This site on a DUF447 domain-containing protein from Planctomycetota poses a mixed chemical problem. Hydrophobic side chains on its helices lie beside exposed backbone, small polar residues and charged loops, so a binder has to cover greasy surface without stranding polar groups away from water.

Target sequence: MILEGLLTTRTADDDVHIAAMGPEVADPRSMTHLILKPFQGSRTGSLLTSQSEGVFHLTDDVLLFAKAVTGMPDKLPQTRPADTVSGWILEDACEAFEFRIEKADTTGERCRLHARIQKSHFNRPFRGFNRAAHAVIEAAILFSRLHLLDAEDVQRQLESLRPLVTKTAGEQEQQAFDLILDQTEKRSFKPTT

Starting minibinder, 63 residues: NDDEPNVSDAALRKEEYEYSGEFIARLFIRRAKRMLRAAGGESPELKEHLAFLRADLARIRAQ

Predicted complex (target, then binder):
């Protein structure tokens, strides 16, 4: 199955690189391994293949997820050094999983990286299902594919998600959805004629 | 240079589970450059939009 979360890697300058990531997992109740599939040409893919380690996070903070996808329009979240790997833990995540890559297939345009979890951290419980949070994740994925999609189809899909946010969002979920809409508008070319 | 990703459209159309602000910003730049080439390189509106996208990528990288 796929778990949507946030992956952090240490940059060459000891900074944090954050990417949204959906690793394959065999059993989310017993997190032992991850299959990571970054793009070969991405910064995440390059850092993971050169350093062979990082931290994967589960979180219900969809505002942070939306910020990671849209390029963090403000300052980075609070972090601390990982215990067993060269990497950064997001302090406000629900759970964090320090990992090392045991096997890498980098021959395609998409890497296939087999990672073993070295250490797991629990910070706080996941808040459970919220349809607005789900809609934010879908909107973020749609945003990441806008360069391939027709503008009318994108608008239709975003409008289909809006009732989920209107009906069930708290402040953070509304802010996250609005951020994605704002960035969709700004990044889309709109001729004046 | 490195303002565009070296990934085919076919690979991007498969469901992918990596989404970073830097990578996505580079995808928008690639699309805008393709649109500018299709317009014969002479669209002031596309040039202004491309300048905005490049400034946005630079801001993301400075974080």

All structures and binding outcomes here are predictions from modeled target–binder complexes, not measurements. Each variant is made from the baseline, the best design up to that point.

## Variant 1: E18→Q

Predicted affinity after E18→Q stands level with that of the baseline. In the binder's loop before helix 2, E18 rests against target M21 and P38 and hydrogen-bonds to S42, T44 and the F39 backbone. The neutral amide keeps only the M21 contact, and binder Y19 loses target I141. The contacts do not explain why these losses cost so little. The baseline keeps E18.

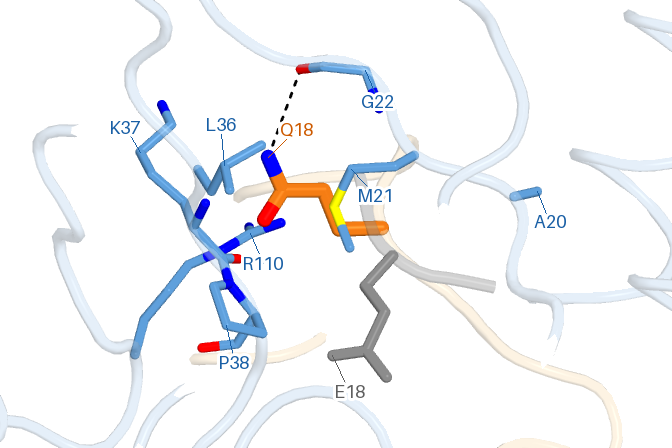
E18→Q, with the old side chain gray, the new one orange and target residues, including M21 and P38, blue. Here and below, any dashes link polar atoms that lie close in one sampled model; only those that persist from model to model count as bonds in the text.

## Variant 2: Y17→R + F28→E

When you put Y17→R + F28→E into the binder, predicted affinity holds. Loop residue R17 retains the tyrosine's contact with target I2 and backbone hydrogen bond to G22, and also reaches R110 and the like-charged K37. On helix 2, E28 gives up target F143 and R187, keeps L146 and adds H147. Binder G21 gains a backbone bond to target V69. Gains may offset losses, and neither change is kept.

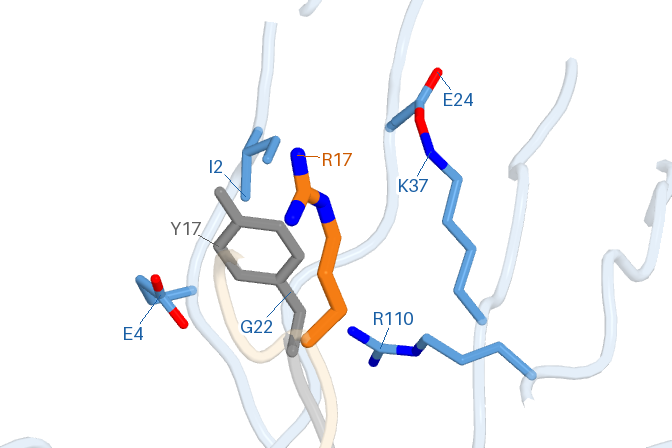
Y17→R near target I2, G22, K37 and R110.

## Variant 3: E18→Q + R26→Y

E18→Q + R26→Y is predicted to preserve the baseline's affinity. Q18 again lacks the glutamate's hydrogen bonds, though it touches target M21 and P38. On helix 2, R26 only grazes target G41, and Y26 finds no lasting partner. A new salt bridge from binder E22 to target R43 may compensate for the missing bonds and for reduced packing by binder Y17 and Y19. The baseline stands.

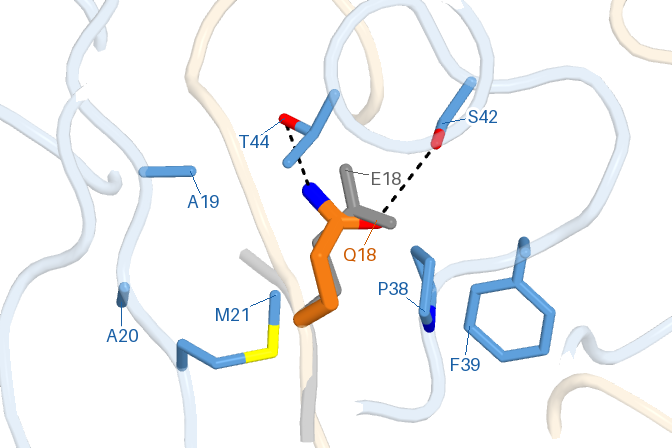
E18→Q among target M21, P38, F39, S42 and T44.

## Variant 4: G21→I + L46→F

Carrying G21→I + L46→F, the design is expected to bind far more weakly and is dropped. In the baseline, G21 of helix 2 bonds backbone to backbone with target A68, and L46 of helix 3 lies against target F189. The variant cannot be placed reliably. A branched side chain may block the close approach that glycine allows, but the larger residue at 46 could also contribute.

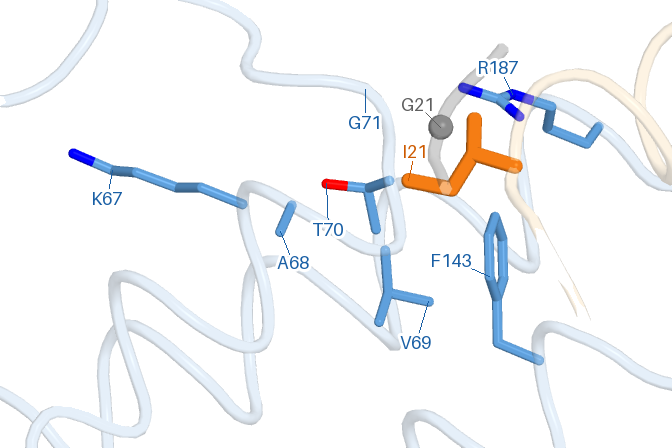
G21→I laid onto the earlier design's pose, near target A68, V69 and F143.

## Variant 5: S20→Q

The binder with S20→Q is a stronger predicted hit than the baseline. This loop serine only brushes target H17, A19, T44, A68 and V69. Glutamine settles against A19 and T44 and hydrogen-bonds to S42, probably because it carries a polar group farther. Binder Q63 loses its bond to the target G71 backbone. This variant becomes the baseline.

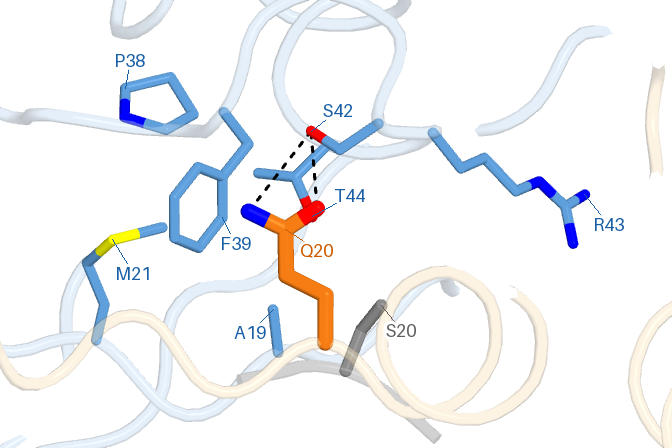
S20→Q beside target A19, S42 and T44.

## Variant 6: E16→Q

Computed affinity after E16→Q stands far below that of the baseline. Loop residue E16 makes only glancing contact with target R110, and the variant has no dependable binding pose. Lost attraction to the arginine is conceivable, but so faint a contact does not explain so large a fall. E16 stays.

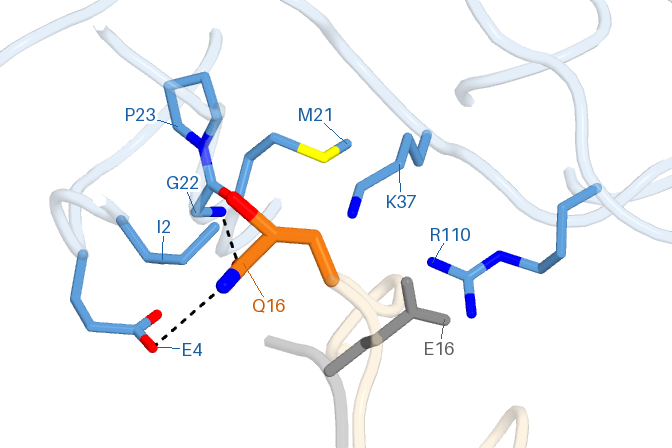
E16→Q near target K37 and R110.

## Variant 7: Q20→M

When you put Q20→M into the binder, predicted affinity falls sharply, and no trustworthy complex emerges. Methionine has similar reach to glutamine but cannot replace its hydrogen bond to target S42. This suggests that the position needs polarity as well as size. Q20 is retained.

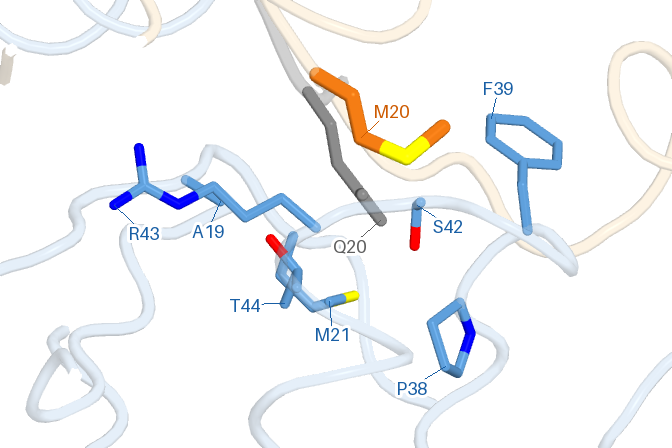
Q20→M beside target A19, S42 and T44.

## Variant 8: I24→H + L27→D

I24→H + L27→D is predicted to reduce affinity greatly and is discarded. On the baseline's helix 2, I24 nestles against target V69, F143 and S144, while L27 covers target H147. The variant's placement is uncertain. Burying polar or charged groups on this largely nonpolar patch is probably costly, though neither change is tested alone.

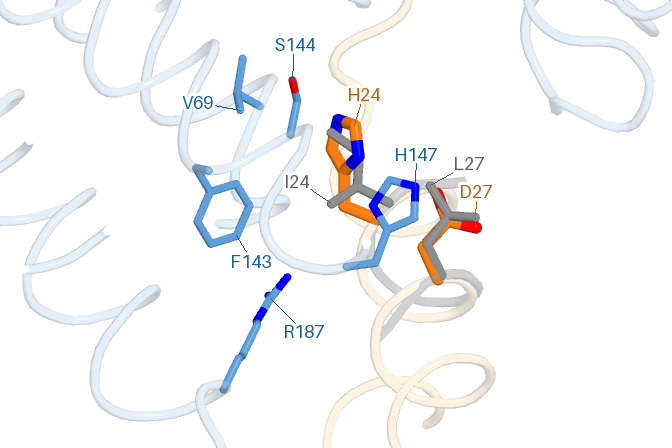
I24→H + L27→D with target V69, F143, S144 and H147.

## Variant 9: F23→S + I24→V

Carrying F23→S + I24→V, the design is predicted to be a much weaker binder. F23 on helix 2 normally lies against target F39 and S42. Serine removes that ring, and valine shortens the side chain facing target F143. Lost hydrophobic packing is a plausible cause, but there is no reliable pose to check it against. Neither change is kept.

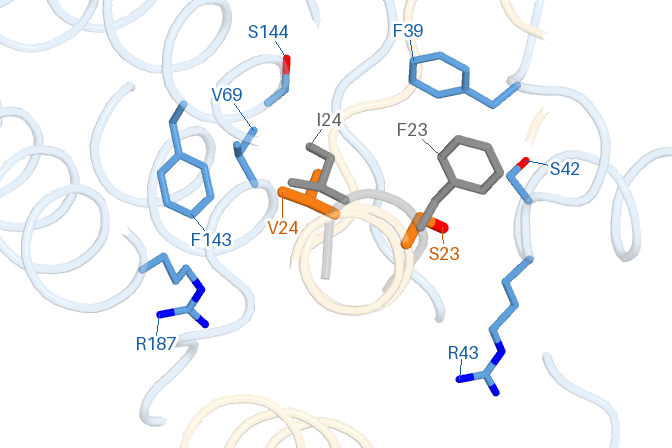
F23→S + I24→V with target F39, S42, V69 and F143.

## Variant 10: Q20→D + R31→K

The binder with Q20→D + R31→K is a stronger predicted hit than the baseline. D20 stays against target A19 and trades the S42 hydrogen bond for bonds to target H17 and to both the side chain and backbone of T44. On helix 2, K31 still touches target H147 but lacks the arginine's bonds to the L146 and L149 backbone. Binder R59 gains a bond to the target M72 backbone, and binder Y19 loses target S144.

The carboxylate's fit to nearby donors may explain the gain, but its effect cannot be separated from the lysine's. Both changes enter the baseline.

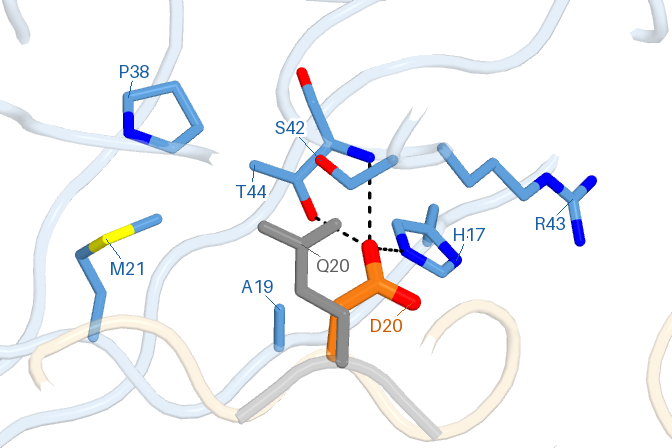
Q20→D beside target H17, A19, S42 and T44.

## Variant 11: R13→N + E16→G

Modeled affinity after R13→N + E16→G stands level with that of the baseline. On helix 1, N13 exchanges packing against target L148 for hydrogen bonds to R145, while the G16 backbone bonds to target R110. Binder L12 picks up target L148, and binder V7 loses target F39. An acid at 16 thus appears dispensable, at least alongside N13. The baseline is unchanged.

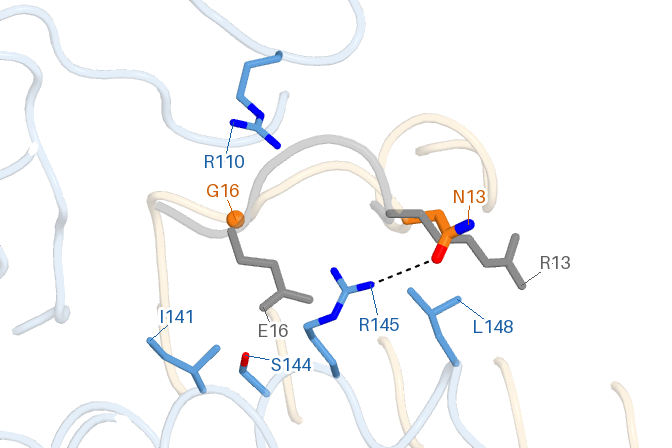
R13→N + E16→G near target R110, R145 and L148.

## Variant 12: L46→M

When you put L46→M into the binder, predicted affinity falls. Both side chains reach target F189 from helix 3, so the contacts do not account for the difference. The more flexible methionine may pay more to settle against the ring. L46 stays.

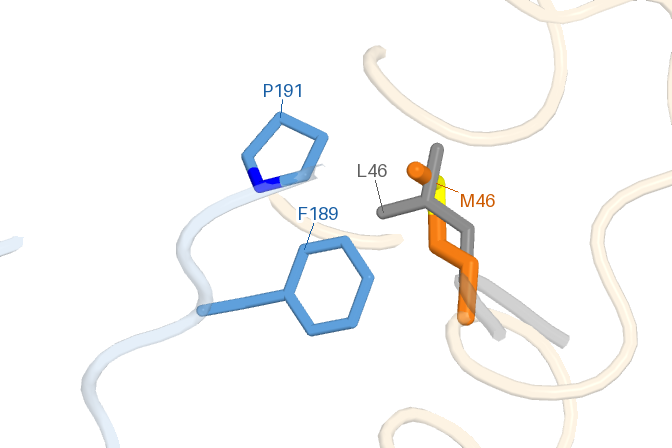
L46→M beside target F189 and P191.

## Variant 13: F28→Y + E45→L

F28→Y + E45→L is predicted to reduce affinity. Y28 keeps target F143, L146 and R187 and adds a hydrogen bond to the F143 backbone, but loses H147. On helix 3, L45 keeps target F189 but forfeits the bond to T192. Binder K31 gains a bond to the target L146 backbone. The new bonds apparently do not repay the losses. Either change could be responsible, and both are dropped.

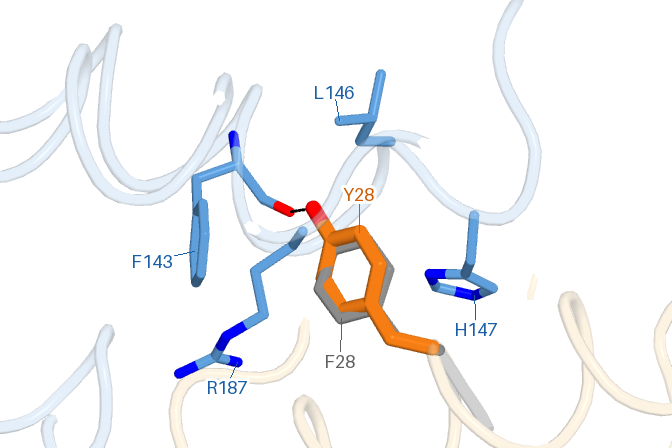
F28→Y among target F143, L146, H147 and R187.

## Variant 14: F23→I + M35→L

Carrying F23→I + M35→L, both on helix 2, the design is expected to bind more weakly. I23 touches target F39 and S42 but misses G41, which the phenylalanine reaches. L35 meets target F189 as methionine does, and binder F28 loses target H147. As in variant 9, removing the ring at 23 may matter, though again it is not isolated. The baseline stands.

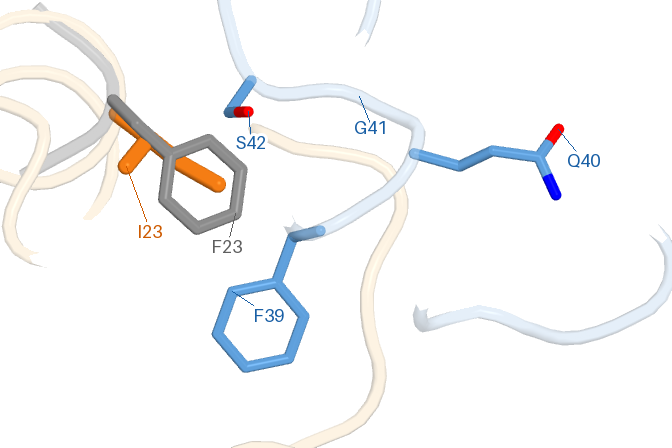
F23→I beside target F39, G41 and S42.

## Variant 15: E15→P + E45→D

The binder with E15→P + E45→D is predicted to be a comparable hit to the baseline. Loop residue E15 has no persistent partner, whereas the P15 backbone bonds to target R110. D45 preserves the contact with target F189 and the bond to T192, adding packing and a backbone bond at T192. Binder L12 gains target L148, and binder Y17 shifts its packing from target G22 to K37. The added contacts bring no clear benefit, and neither change is kept.

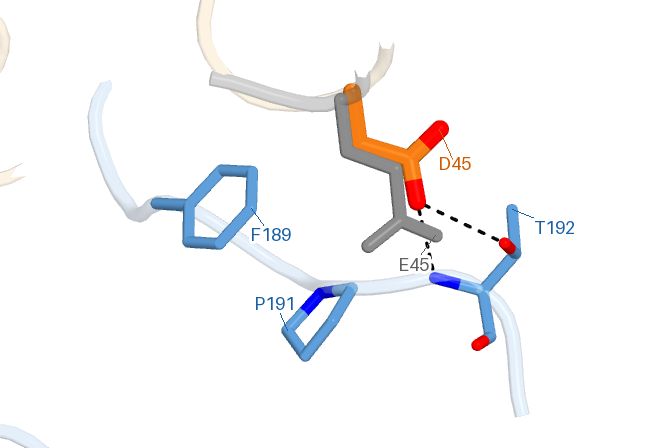
E45→D near target F189, P191 and T192.

## What the target wants

The best design is variant 10, which differs from the start by S20→D + R31→K and is predicted to bind far better, with a confidently modeled interface.

Final sequence: NDDEPNVSDAALRKEEYEYDGEFIARLFIRKAKRMLRAAGGESPELKEHLAFLRADLARIRAQ

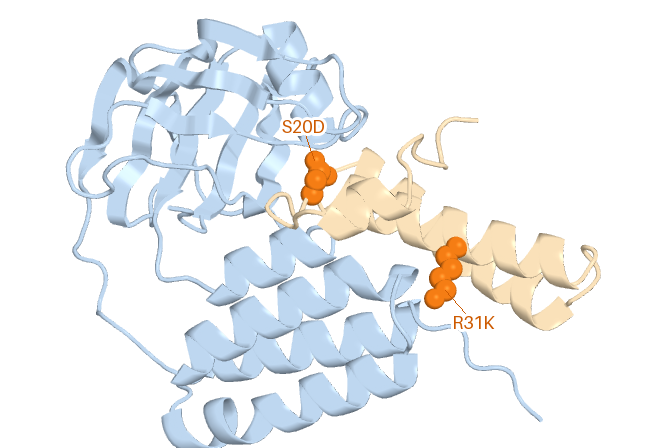
The final complex, with the target pale blue, the binder pale orange and the side chains from S20→D + R31→K as orange spheres.

The predictions most clearly favor a polar side chain at binder position 20 that can hydrogen-bond within the target's H17, S42 and T44 cluster: glutamine or, better still when paired with K31, aspartate. Around it, binder Y17, Y19 and G21 pair with target backbone. Paired changes suggest keeping glycine at 21, an aromatic ring at 23 for target F39, and hydrophobic I24 and L27 for target F143 and H147. Near target F189 and T192, the predictions prefer leucine at 46 and accept either acid at 45.

They argue against methionine at 20 or 46, glutamine at 16 and, less certainly, a smaller or more polar face at 23, 24 and 27. Binder positions 13, 15, 17, 18 and 26 tolerate the changes tried, and extra hydrogen bonds alone do not guarantee higher predicted affinity.